Side-chain swaps in an antibody Fv directed at a dynein light chain

The site on the dynein light chain from Sphaeropleales posed a problem of mixed chemistry. An N-terminal loop placed a leucine among charged residues, while a neighbouring helix offered a small nonpolar patch flanked by acidic side chains. A binder had to cover the nonpolar groups without stranding the charges away from water or a partner.

Target sequence: MASGVELRKAVIKNADMSEEMQADAVDCATQALEKYNIEKDIAAYIKKEFDKKYNPTWHCIVGRNFGSYVTHETKHFIYFYLGQVAILLFKSG

Starting Fv: VH: QVQLQQSGAELARPGASVKLSCKATGYTITDQFIQWVKQRPGQGMEWIGAIDPQINLIRYTQKFKGKATLTADKSSSTAFMQLRSLASEDSAVYYCARPGDDPEDYGMAYWGQGTTLTVSS VL: QAVVTQESALTTSPGETVTLTCRSSTGAVTENSGANWVQEKPDHLFTGLIGGTSNRVPGVPARFSGSLIGDKAALTITGAQTEDEAIYFCALGYKGVIVFGGGTKLTVL

The two are predicted to dock like this:
Amino acid sequence: MASGVELRKAVIKNADMSEEMQADAVDCATQALEKYNIEKDIAAYIKKEFDKKYNPTWHCIVGRNFGSYVTHETKHFIYFYLGQVAILLFKSG
Amino acid sequence: QVQLQQSGAELARPGASVKLSCKATGYTITDQFIQWVKQRPGQGMEWIGAIDPQINLIRYTQKFKGKATLTADKSSSTAFMQLRSLASEDSAVYYCARPGDDPEDYGMAYWGQGTTLTVSS
Amino acid sequence: QAVVTQESALTTSPGETVTLTCRSSTGAVTENSGANWVQEKPDHLFTGLIGGTSNRVPGVPARFSGSLIGDKAALTITGAQTEDEAIYFCALGYKGVIVFGGGTKLTVL
């Protein structure tokens, strides 16, 4: 499905996150989109990988059109698009 | 107009390192991946890897992991490829390329003119 | 490991329609393969023609079109011209990298 998705440029809408962690988020989301078609499963994959690498507790929302208002730990927030899919990833709690 | 201007020909000895450059003009370098390709006579085209300069996201074909290092300098709008431990098989023409502007375009729409690297004993 | 296969050579005449194909050893080429086509003319002059299967690069003549035909990517030149004599490479995405075909030498007589 997503053999070419890995070269699709992420559109970063808002980030409070190191460049290295932003790259990990985009890479992780790219891998999730290669494996899953259902937004819930994509979000679960990303959240679990970030909990593993960067410690709990991460939250991830994946969709096309949604509003959000969240509280997050400093330096642990990103909102970006891969194609038409919006991804919100942040740490809280 | 998008242009990718590559550095001039390089002559190197075995075991040395070289750093090739690819200067982007006509667009903001952080807007697109920069891709790198190797062409040897009779060997066809080999994709080396790509860098997203915005977040330093880098991909390599397995063969080139450890051989090539991709970097980018946003302030000079220049992407770089360093090749280490040079050997005769590294003699080739090296190109940089970037995708078209369509977000669904994963290709190599715009190409640099190439940099010839000769590794001689 | 993916192998991308193209015809080694094709011959056509000015005004004729010719189709070049691009096959993957790993399965059918799909829109997700992101097929792209590149023209190489003498002295290493590379020009992108088609990306994302069918998206023509700005400035590329309309006679060049890209598509999927069956399980392959295809580049069609409708009304070939003598200046279209060149080597044409396709490239496909596979597991996060790009794999080139061997190239097709198109002769226009």
């Amino acid at each position: 499905m997503a053999s070419g998705v890995e070269l699709r440029k992420a559109v970063i809408k808002n980030a409070d996150m190191s460049e290295e962690m932003q790259a990990d988020a985009v890479d992780c989301a790219t891998q999730a989109l290669e494996k899953y078609n259902i937004e819930k499963d994509i979000a679960a994959y990303i959240k679990k990988e970030f909990d593993k690498k960067y410690n709990p507790t991460w939250h991830c929302i994946v969709g096309r059109n949604f509003g959000s208002y969240v509280t997050h730990e400093t330096k642990h927030f990103i909102y970006f698009y891969l194609g038409q899919v919006a991804i919100l990833l942040f740490k809280s709690g | 107009q998008v242009q990718l201007q590559q550095s001039g020909a390089e002559l190197a000895r075995p075991g040395a390192s070289v750093k090739l450059s690819c200067k982007a003009t006509g667009y903001t370098i952080t807007d697109q991946f920069i891709q790198w390709v190797k062409q040897r006579p009779g060997q066809g085209m080999e994709w080396i890897g790509a860098i997203d300069p915005q977040i330093n996201l880098i991909r390599y074909t397995q063969k080139f992991k450890g051989k090539a290092t991709l970097t980018a300098d946003k302030s000079s709008s220049t992407a770089f490829m360093q090749l280490r431990s040079l050997a005769s098989e590294d003699s080739a023409v090296y190109y940089c390329a970037r995708p078209g502007d369509d977000p669904e375009d994963y290709g190599m729409a715009y190409w640099g003119q190439g940099t010839t690297l000769t590794v001689s004993s | 490991q993916a192998v991308v296969t193209q015809e080694s050579a094709l011959t056509t005449s000015p005004g004729e329609t010719v189709t070049l194909t691009c096959r993957s050893s790993t399965g059918a080429v799909t829109e997700n393969s992101g097929a792209n086509w590149v023209q190489e003319k003498p002295d290493h002059l590379f020009t992108g023609l088609i990306g994302g299967t069918s998206n023509r690069v700005p400035g590329v003549p309309a006679r060049f079109s890209g598509s999927l035909i069956g399980d392959k990517a295809a580049l069609t030149i409708t009304g070939a011209q003598t200046e279209d004599e060149a080597i044409y490479f396709c490239a496909l995405g596979y597991k996060g990298v790009i794999v080139f075909g061997g190239g097709t030498k198109l002769t226009v007589l």

None of these antibodies was made or assayed, and all structures and outcomes were computed. Numbering runs sequentially along each chain. Antibody residues are marked heavy or light, and unmarked residues belong to the target. Each design was built on, and compared with, the best so far, called the incumbent.

With tryptophan in place of heavy Gln54, histidine in place of light Gly93 and glutamine in place of light Gly96, the predicted outcome for target engagement was a large loss. Heavy Gln54 had hydrogen-bonded to Lys9, the light Gly96 backbone had bonded to Glu6, and light Gly93 had grazed Ser3 and Gly4. Every swap added bulk, but no reliable pose emerged to show whether crowding was responsible.

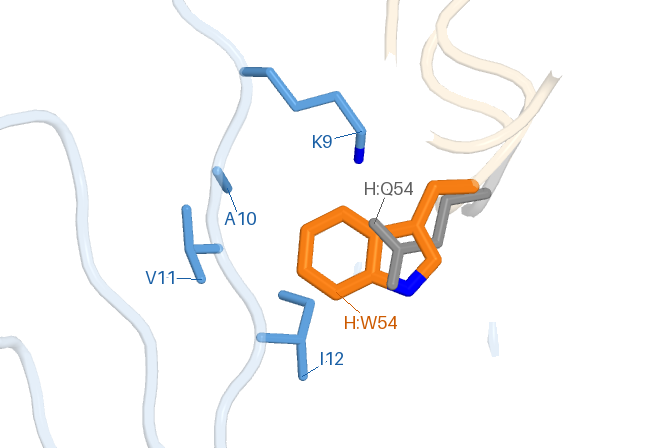
Tryptophan (orange) in place of heavy Gln54 (gray), overlaid on the earlier pose, with target Lys9 to Ile12 (blue). Each close-up shows one of several predicted models, with close polar atoms joined by dashes; the discussion ignores those that don't recur across predictions.

The predicted consequence of tryptophan in place of heavy Phe33, aspartate in place of heavy Glu104 and aspartate in place of light Asn32 was stronger binding. Heavy Trp33 still lay against Leu7 and Lys9 and added a hydrogen bond to the Leu7 backbone, which a phenyl ring cannot supply. Light Asp32 kept the backbone bond with Gly4 and gained contact with Ala2, while heavy Asp104 gave up the salt bridge with Arg8. The gains apparently outweighed that loss, and this design became the incumbent.

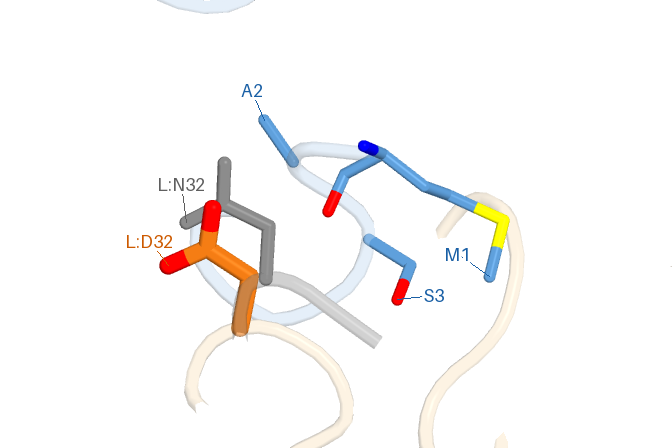
Aspartate in place of light Asn32, with target Met1, Ala2 and Ser3.

Valine in place of heavy Tyr106, glutamate in place of light Ser33 and histidine in place of light Gly96 together rated as about neutral for predicted binding. Valine touched Gly4, Leu7 and Arg8 as tyrosine had, suggesting that the ring was dispensable. The light-chain swaps lost a faint contact with Ser3 and the backbone bond to Glu6, but heavy Arg59 gained a salt bridge with Glu6. The incumbent stayed.

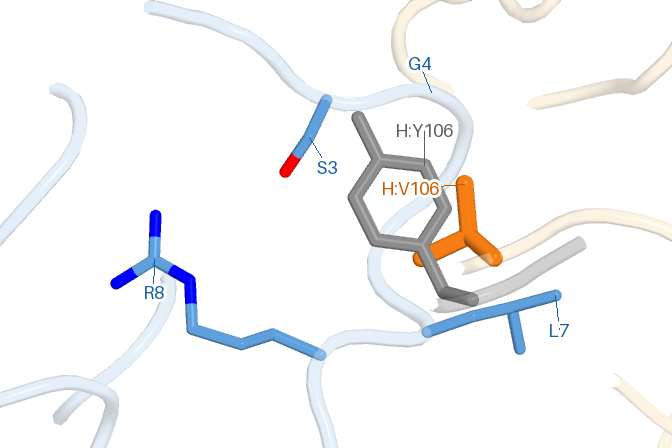
Valine in place of heavy Tyr106, with target Ser3, Gly4, Leu7 and Arg8.

For the design with phenylalanine in place of both heavy Thr30 and heavy Tyr106, predicted affinity declined steeply. The heavy Thr30 backbone had hydrogen-bonded to Lys9, and the tyrosine had rested against Gly4, Leu7 and Arg8. The new complex could not be placed with confidence, so contacts offered no explanation.

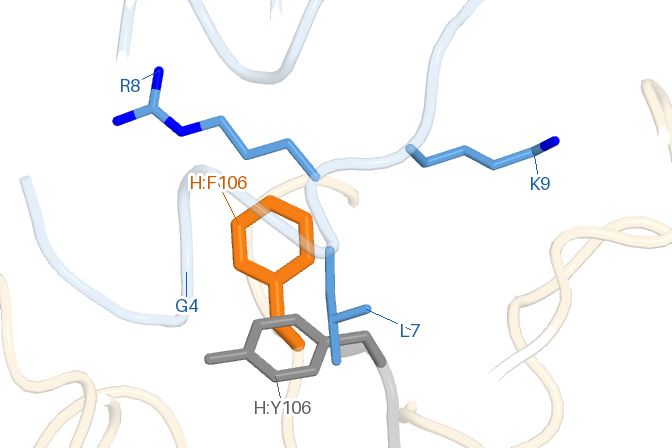
Phenylalanine in place of heavy Tyr106, with target Gly4, Leu7, Arg8 and Lys9.

The computed outcome of methionine in place of heavy Ile55 and serine in place of light Tyr94 was a loss of binding strength. Methionine kept the helix contacts with Gln22, Ala23 and Val26 and also reached Ile12, while serine brushed Gly4 instead of Ser3. Despite added packing on Val5 and Leu7, the salt bridge from heavy Lys74 to Glu19 disappeared, as did light-chain backbone bonds to Ser3 and Gly4. Those polar losses may have cost more than the packing returned.

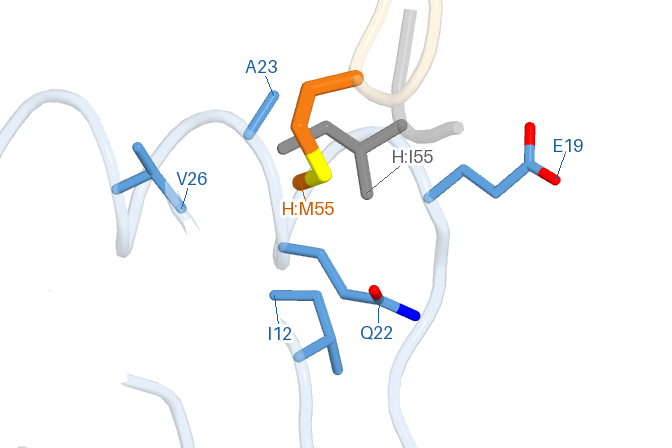
Methionine in place of heavy Ile55, with target Ile12, Glu19, Gln22, Ala23 and Val26.

Valine in place of heavy Ile55 and glycine in place of light Asp32 had the predicted consequence of weakening binding. The shorter valine held Val26 but not Gln22 or Ala23, and heavy Leu57 moved off Ala23 and Val26 toward Asp27. Glycine retained the Gly4 backbone bond but lost Ala2. Thinner coverage of the helix was a plausible cause, although neither swap was tried alone.

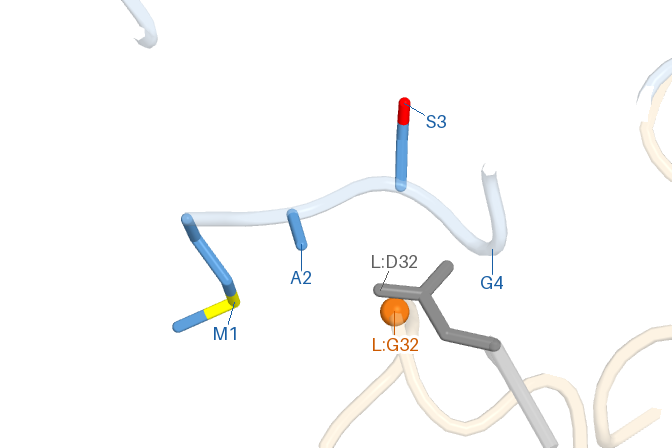
Glycine in place of light Asp32, with target Met1 to Gly4.

Isoleucine in place of heavy Asp52, paired with glutamine in place of heavy Leu57, ranked as a major setback for modelled binding. Isoleucine still touched Lys9 but could not replace the salt bridge. Glutamine kept Val26, left Ala23 and bonded to the Arg8 and Ala10 backbones. The pose shifted, and Lys9 also lost its hydrogen bonds with heavy Thr30 and heavy Gln54. Depriving this lysine of polar partners probably contributed.

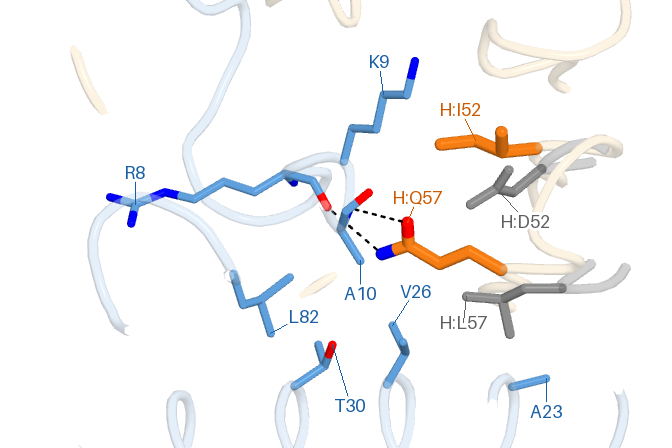
Glutamine in place of heavy Leu57 and isoleucine in place of heavy Asp52, with target residues including Arg8, Lys9, Ala10 and Val26.

With glutamine in place of heavy Asp31, histidine in place of heavy Trp33 and valine in place of light Gly93, computed affinity fell sharply. Heavy Asp31 had only skimmed Lys9, whereas the tryptophan had covered Leu7 and Lys9 and the glycine backbone had bonded to Ser3. Losing the broad indole surface may have mattered, but no dependable pose was available to check this.

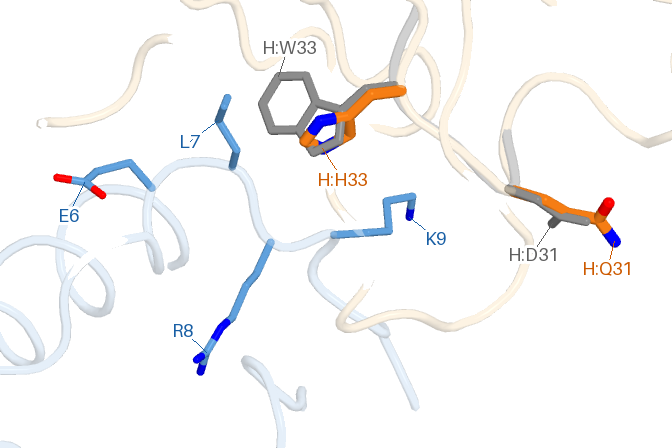
Histidine in place of heavy Trp33 and glutamine in place of heavy Asp31, with target Glu6 to Lys9.

The outcome of glutamate in place of both heavy Asp52 and heavy Leu57 was a large loss in predicted engagement. The original residues had paired with Lys9 and covered Ala23 and Val26, respectively. A carboxylate would be expected to suit that nonpolar patch poorly, especially beside Asp27, though the new geometry was too uncertain to interpret.

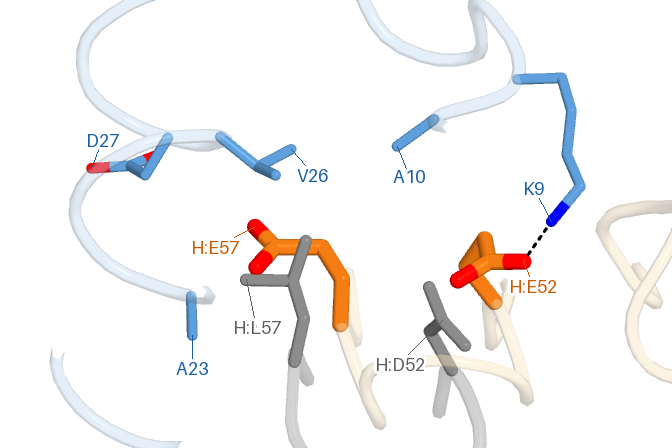
Glutamate in place of heavy Leu57 and heavy Asp52, with target residues including Lys9, Ala23, Val26 and Asp27.

The modelled consequence of glutamate in place of heavy Asp52 and phenylalanine in place of heavy Tyr106 was much weaker binding. Glutamate preserved the Lys9 salt bridge without aspartate's close packing, and phenylalanine kept Gly4 and Leu7 but lost Arg8. Heavy Trp47 also left Leu7, and light Gly93 lost its bond to Ser3. Conserving charge and aromaticity was not enough, although the blame could not be divided between the swaps.

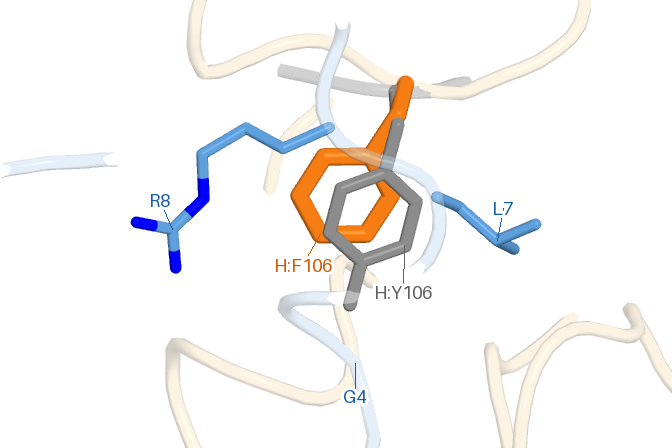
Phenylalanine in place of heavy Tyr106, with target Gly4, Leu7 and Arg8.

Threonine in place of heavy Gly100, phenylalanine in place of heavy Met108 and leucine in place of light Tyr94 made a winning combination for predicted binding. None of the new residues touched the target steadily, and of the old ones only the tyrosine had grazed Ser3. Heavy Trp33 gained contact with Arg8 as heavy Tyr106 lost it, heavy Trp47 left Leu7, and light Asp32 lost its Gly4 bond. These contacts did not explain the gain, which may have arisen from altered loop shape. All three swaps were carried forward.

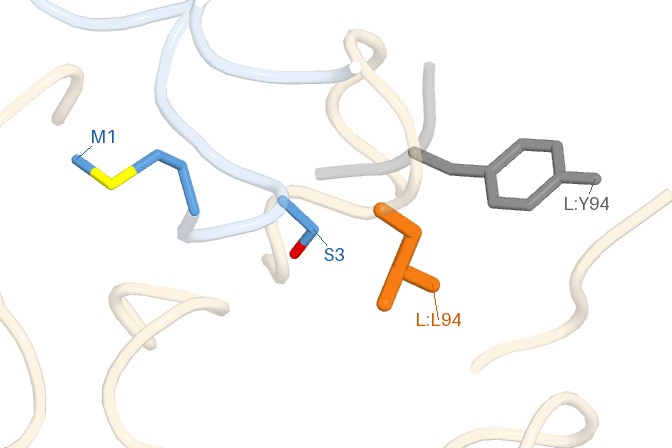
Leucine in place of light Tyr94, with target Met1 and Ser3.

For the design with lysine in place of heavy Asn56 and glutamate in place of light Asp32, predicted affinity held roughly steady. Lysine turned a marginal contact with Glu19 into a salt bridge, and glutamate hydrogen-bonded to Ser3 where aspartate had only skirted the N-terminus. The cost of removing water from these groups may have cancelled the benefit. Neither swap was kept.

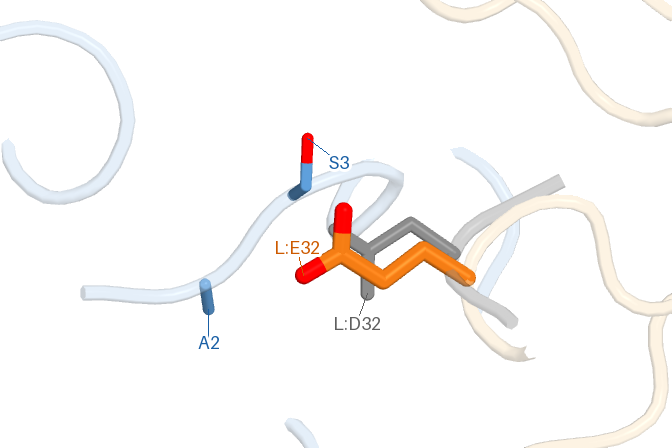
Glutamate in place of light Asp32, with target Ala2 and Ser3.

With tryptophan in place of heavy Ile55, glutamine in place of heavy Pro103 and tryptophan in place of light Val97, the computed outcome for engagement was a severe loss. Heavy Trp55 added Ala10 and Ile12 to the existing helix contacts, but the pose shifted, separating heavy Leu57 from Val26 and moving the heavy Arg59 salt bridge from Asp27 to Glu34. Glutamine lost proline's backbone bond with Lys9 and its contact with Val11. Light Trp97 grazed Val5 instead of Leu7. The added bulk may have pushed the partners out of register.

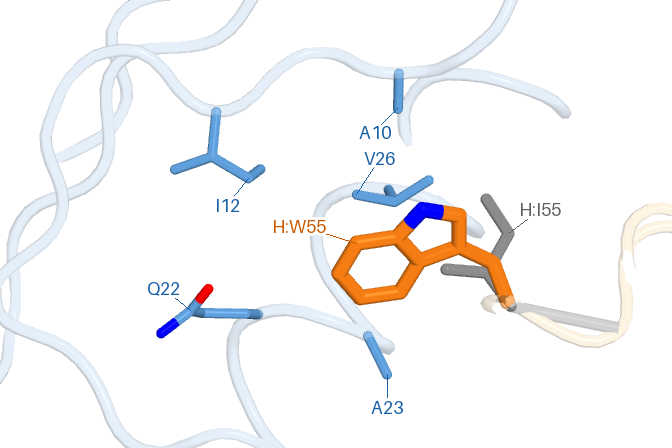
Tryptophan in place of heavy Ile55, with the old binder overlaid on the new pose beside target Ala10, Ile12, Gln22, Ala23 and Val26.

The predicted consequence of tryptophan in place of heavy Gln54, histidine in place of heavy Arg59 and arginine in place of light Ile98 was greatly weakened binding. Heavy Gln54 had bonded to Lys9, heavy Arg59 had linked the Glu6 backbone with Asp27, and light Ile98 had rested on Leu7. Each swap put a well-matched contact at risk, but no credible pose showed which mattered.

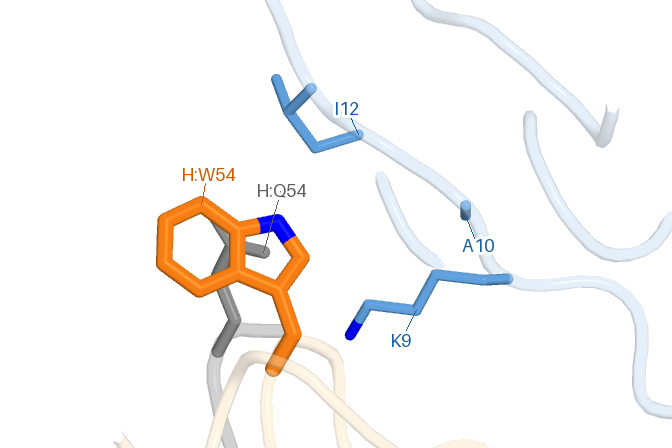
Tryptophan in place of heavy Gln54, with target Lys9, Ala10 and Ile12.

Asparagine in place of heavy Asp31, leucine in place of heavy Ile55 and glutamine in place of heavy Leu57 made a losing combination for modelled binding. Asparagine remained at the fringe of Lys9, and leucine exchanged Val26 for Glu19. Glutamine kept Val26 and hydrogen-bonded to Asp27 but lost Ala23, while heavy Trp33 lost Arg8. The helix patch again seemed better served by the original aliphatic pair.

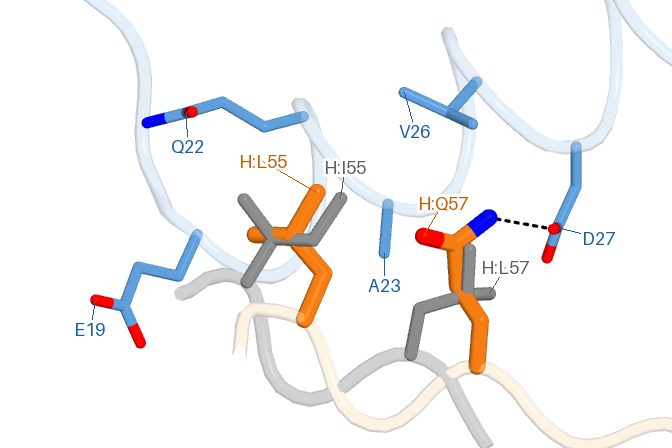
Leucine in place of heavy Ile55 and glutamine in place of heavy Leu57, with target Glu19, Gln22, Ala23, Val26 and Asp27.

With serine in place of heavy Trp33, asparagine in place of heavy Asp52 and phenylalanine in place of heavy Leu57, expected affinity dropped far below the incumbent's. The swaps removed the indole spanning Leu7 to Lys9, neutralized the salt-bridge partner of Lys9 and enlarged the residue facing Ala23 and Val26. Any of these could have contributed, and the binding geometry remained unresolved.

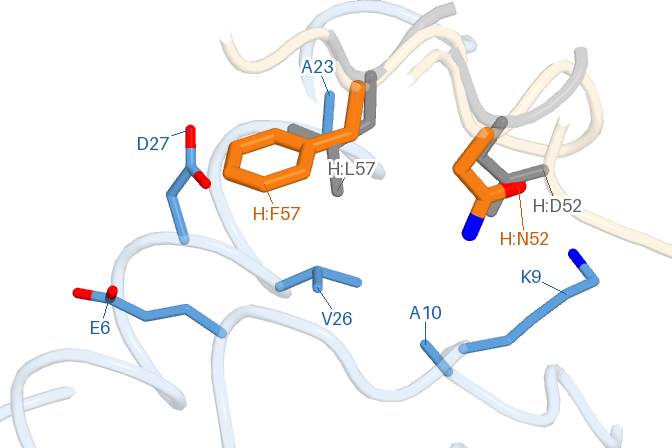
Phenylalanine in place of heavy Leu57 and asparagine in place of heavy Asp52, overlaid on the earlier pose, with target residues including Lys9, Ala23 and Val26.

The outcome of proline in place of heavy Tyr106 and leucine in place of light Gly93 was an improvement in predicted engagement. Proline kept tyrosine's contact with Leu7, and leucine settled against Gly4 and Leu7 where glycine had scarcely reached Ser3 and Leu7. Heavy Trp47 and heavy Arg59 also closed on Leu7, and heavy Trp33 traded its packing against Arg8 for a bond to that residue's backbone. Fuller enclosure of Leu7 was a likely explanation, and both swaps were retained.

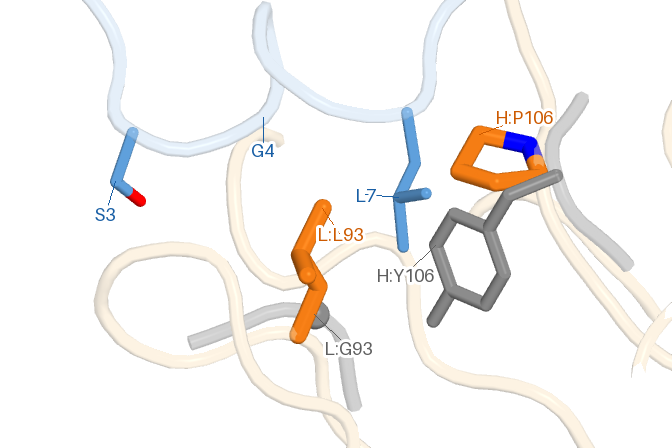
Leucine in place of light Gly93 and proline in place of heavy Tyr106, with target Ser3, Gly4 and Leu7.

This design was the best overall, with a confidently modelled interface and predicted binding far better than that of the starting Fv. It had acquired Trp33, Thr100, Asp104, Pro106 and Phe108 in the heavy chain, and Asp32, Leu93 and Leu94 in the light chain.

Final Fv: VH: QVQLQQSGAELARPGASVKLSCKATGYTITDQWIQWVKQRPGQGMEWIGAIDPQINLIRYTQKFKGKATLTADKSSSTAFMQLRSLASEDSAVYYCARPTDDPDDPGFAYWGQGTTLTVSS VL: QAVVTQESALTTSPGETVTLTCRSSTGAVTEDSGANWVQEKPDHLFTGLIGGTSNRVPGVPARFSGSLIGDKAALTITGAQTEDEAIYFCALLLKGVIVFGGGTKLTVL

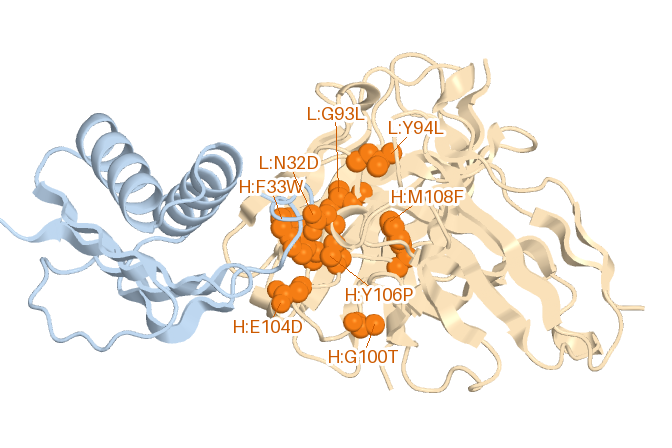
The final complex, with the target in pale blue, the binder in pale orange and the changed side chains as orange spheres.

The predictions favored a binder that enclosed Leu7, gave Lys9 polar partners and covered the helix, although no swap was tested alone. Around Leu7 they favored nonpolar surface from heavy Trp33, heavy Trp47, heavy Pro106, light Leu93 and light Ile98, with heavy Trp33 also bonding to the target backbone. At Lys9 they favored the short carboxylate of heavy Asp52, the amide of heavy Gln54 and the backbones of heavy Thr30 and heavy Pro103. On the helix they favored branched aliphatic side chains, heavy Ile55 and heavy Leu57, over Ala23 and Val26, flanked by the positive charges of heavy Arg59 at Asp27 and heavy Lys74 at Glu19.

The predictions disfavored every design that replaced heavy Asp52, heavy Ile55 or heavy Leu57, even conservatively, as well as those that shrank heavy Trp33 or put tryptophan in place of heavy Gln54. They did not require a salt bridge to Arg8 or reward the design that added one to Glu19. Added bulk was best avoided where it displaced existing contacts, and close fit around Leu7, Lys9 and the helix patch appeared to matter most.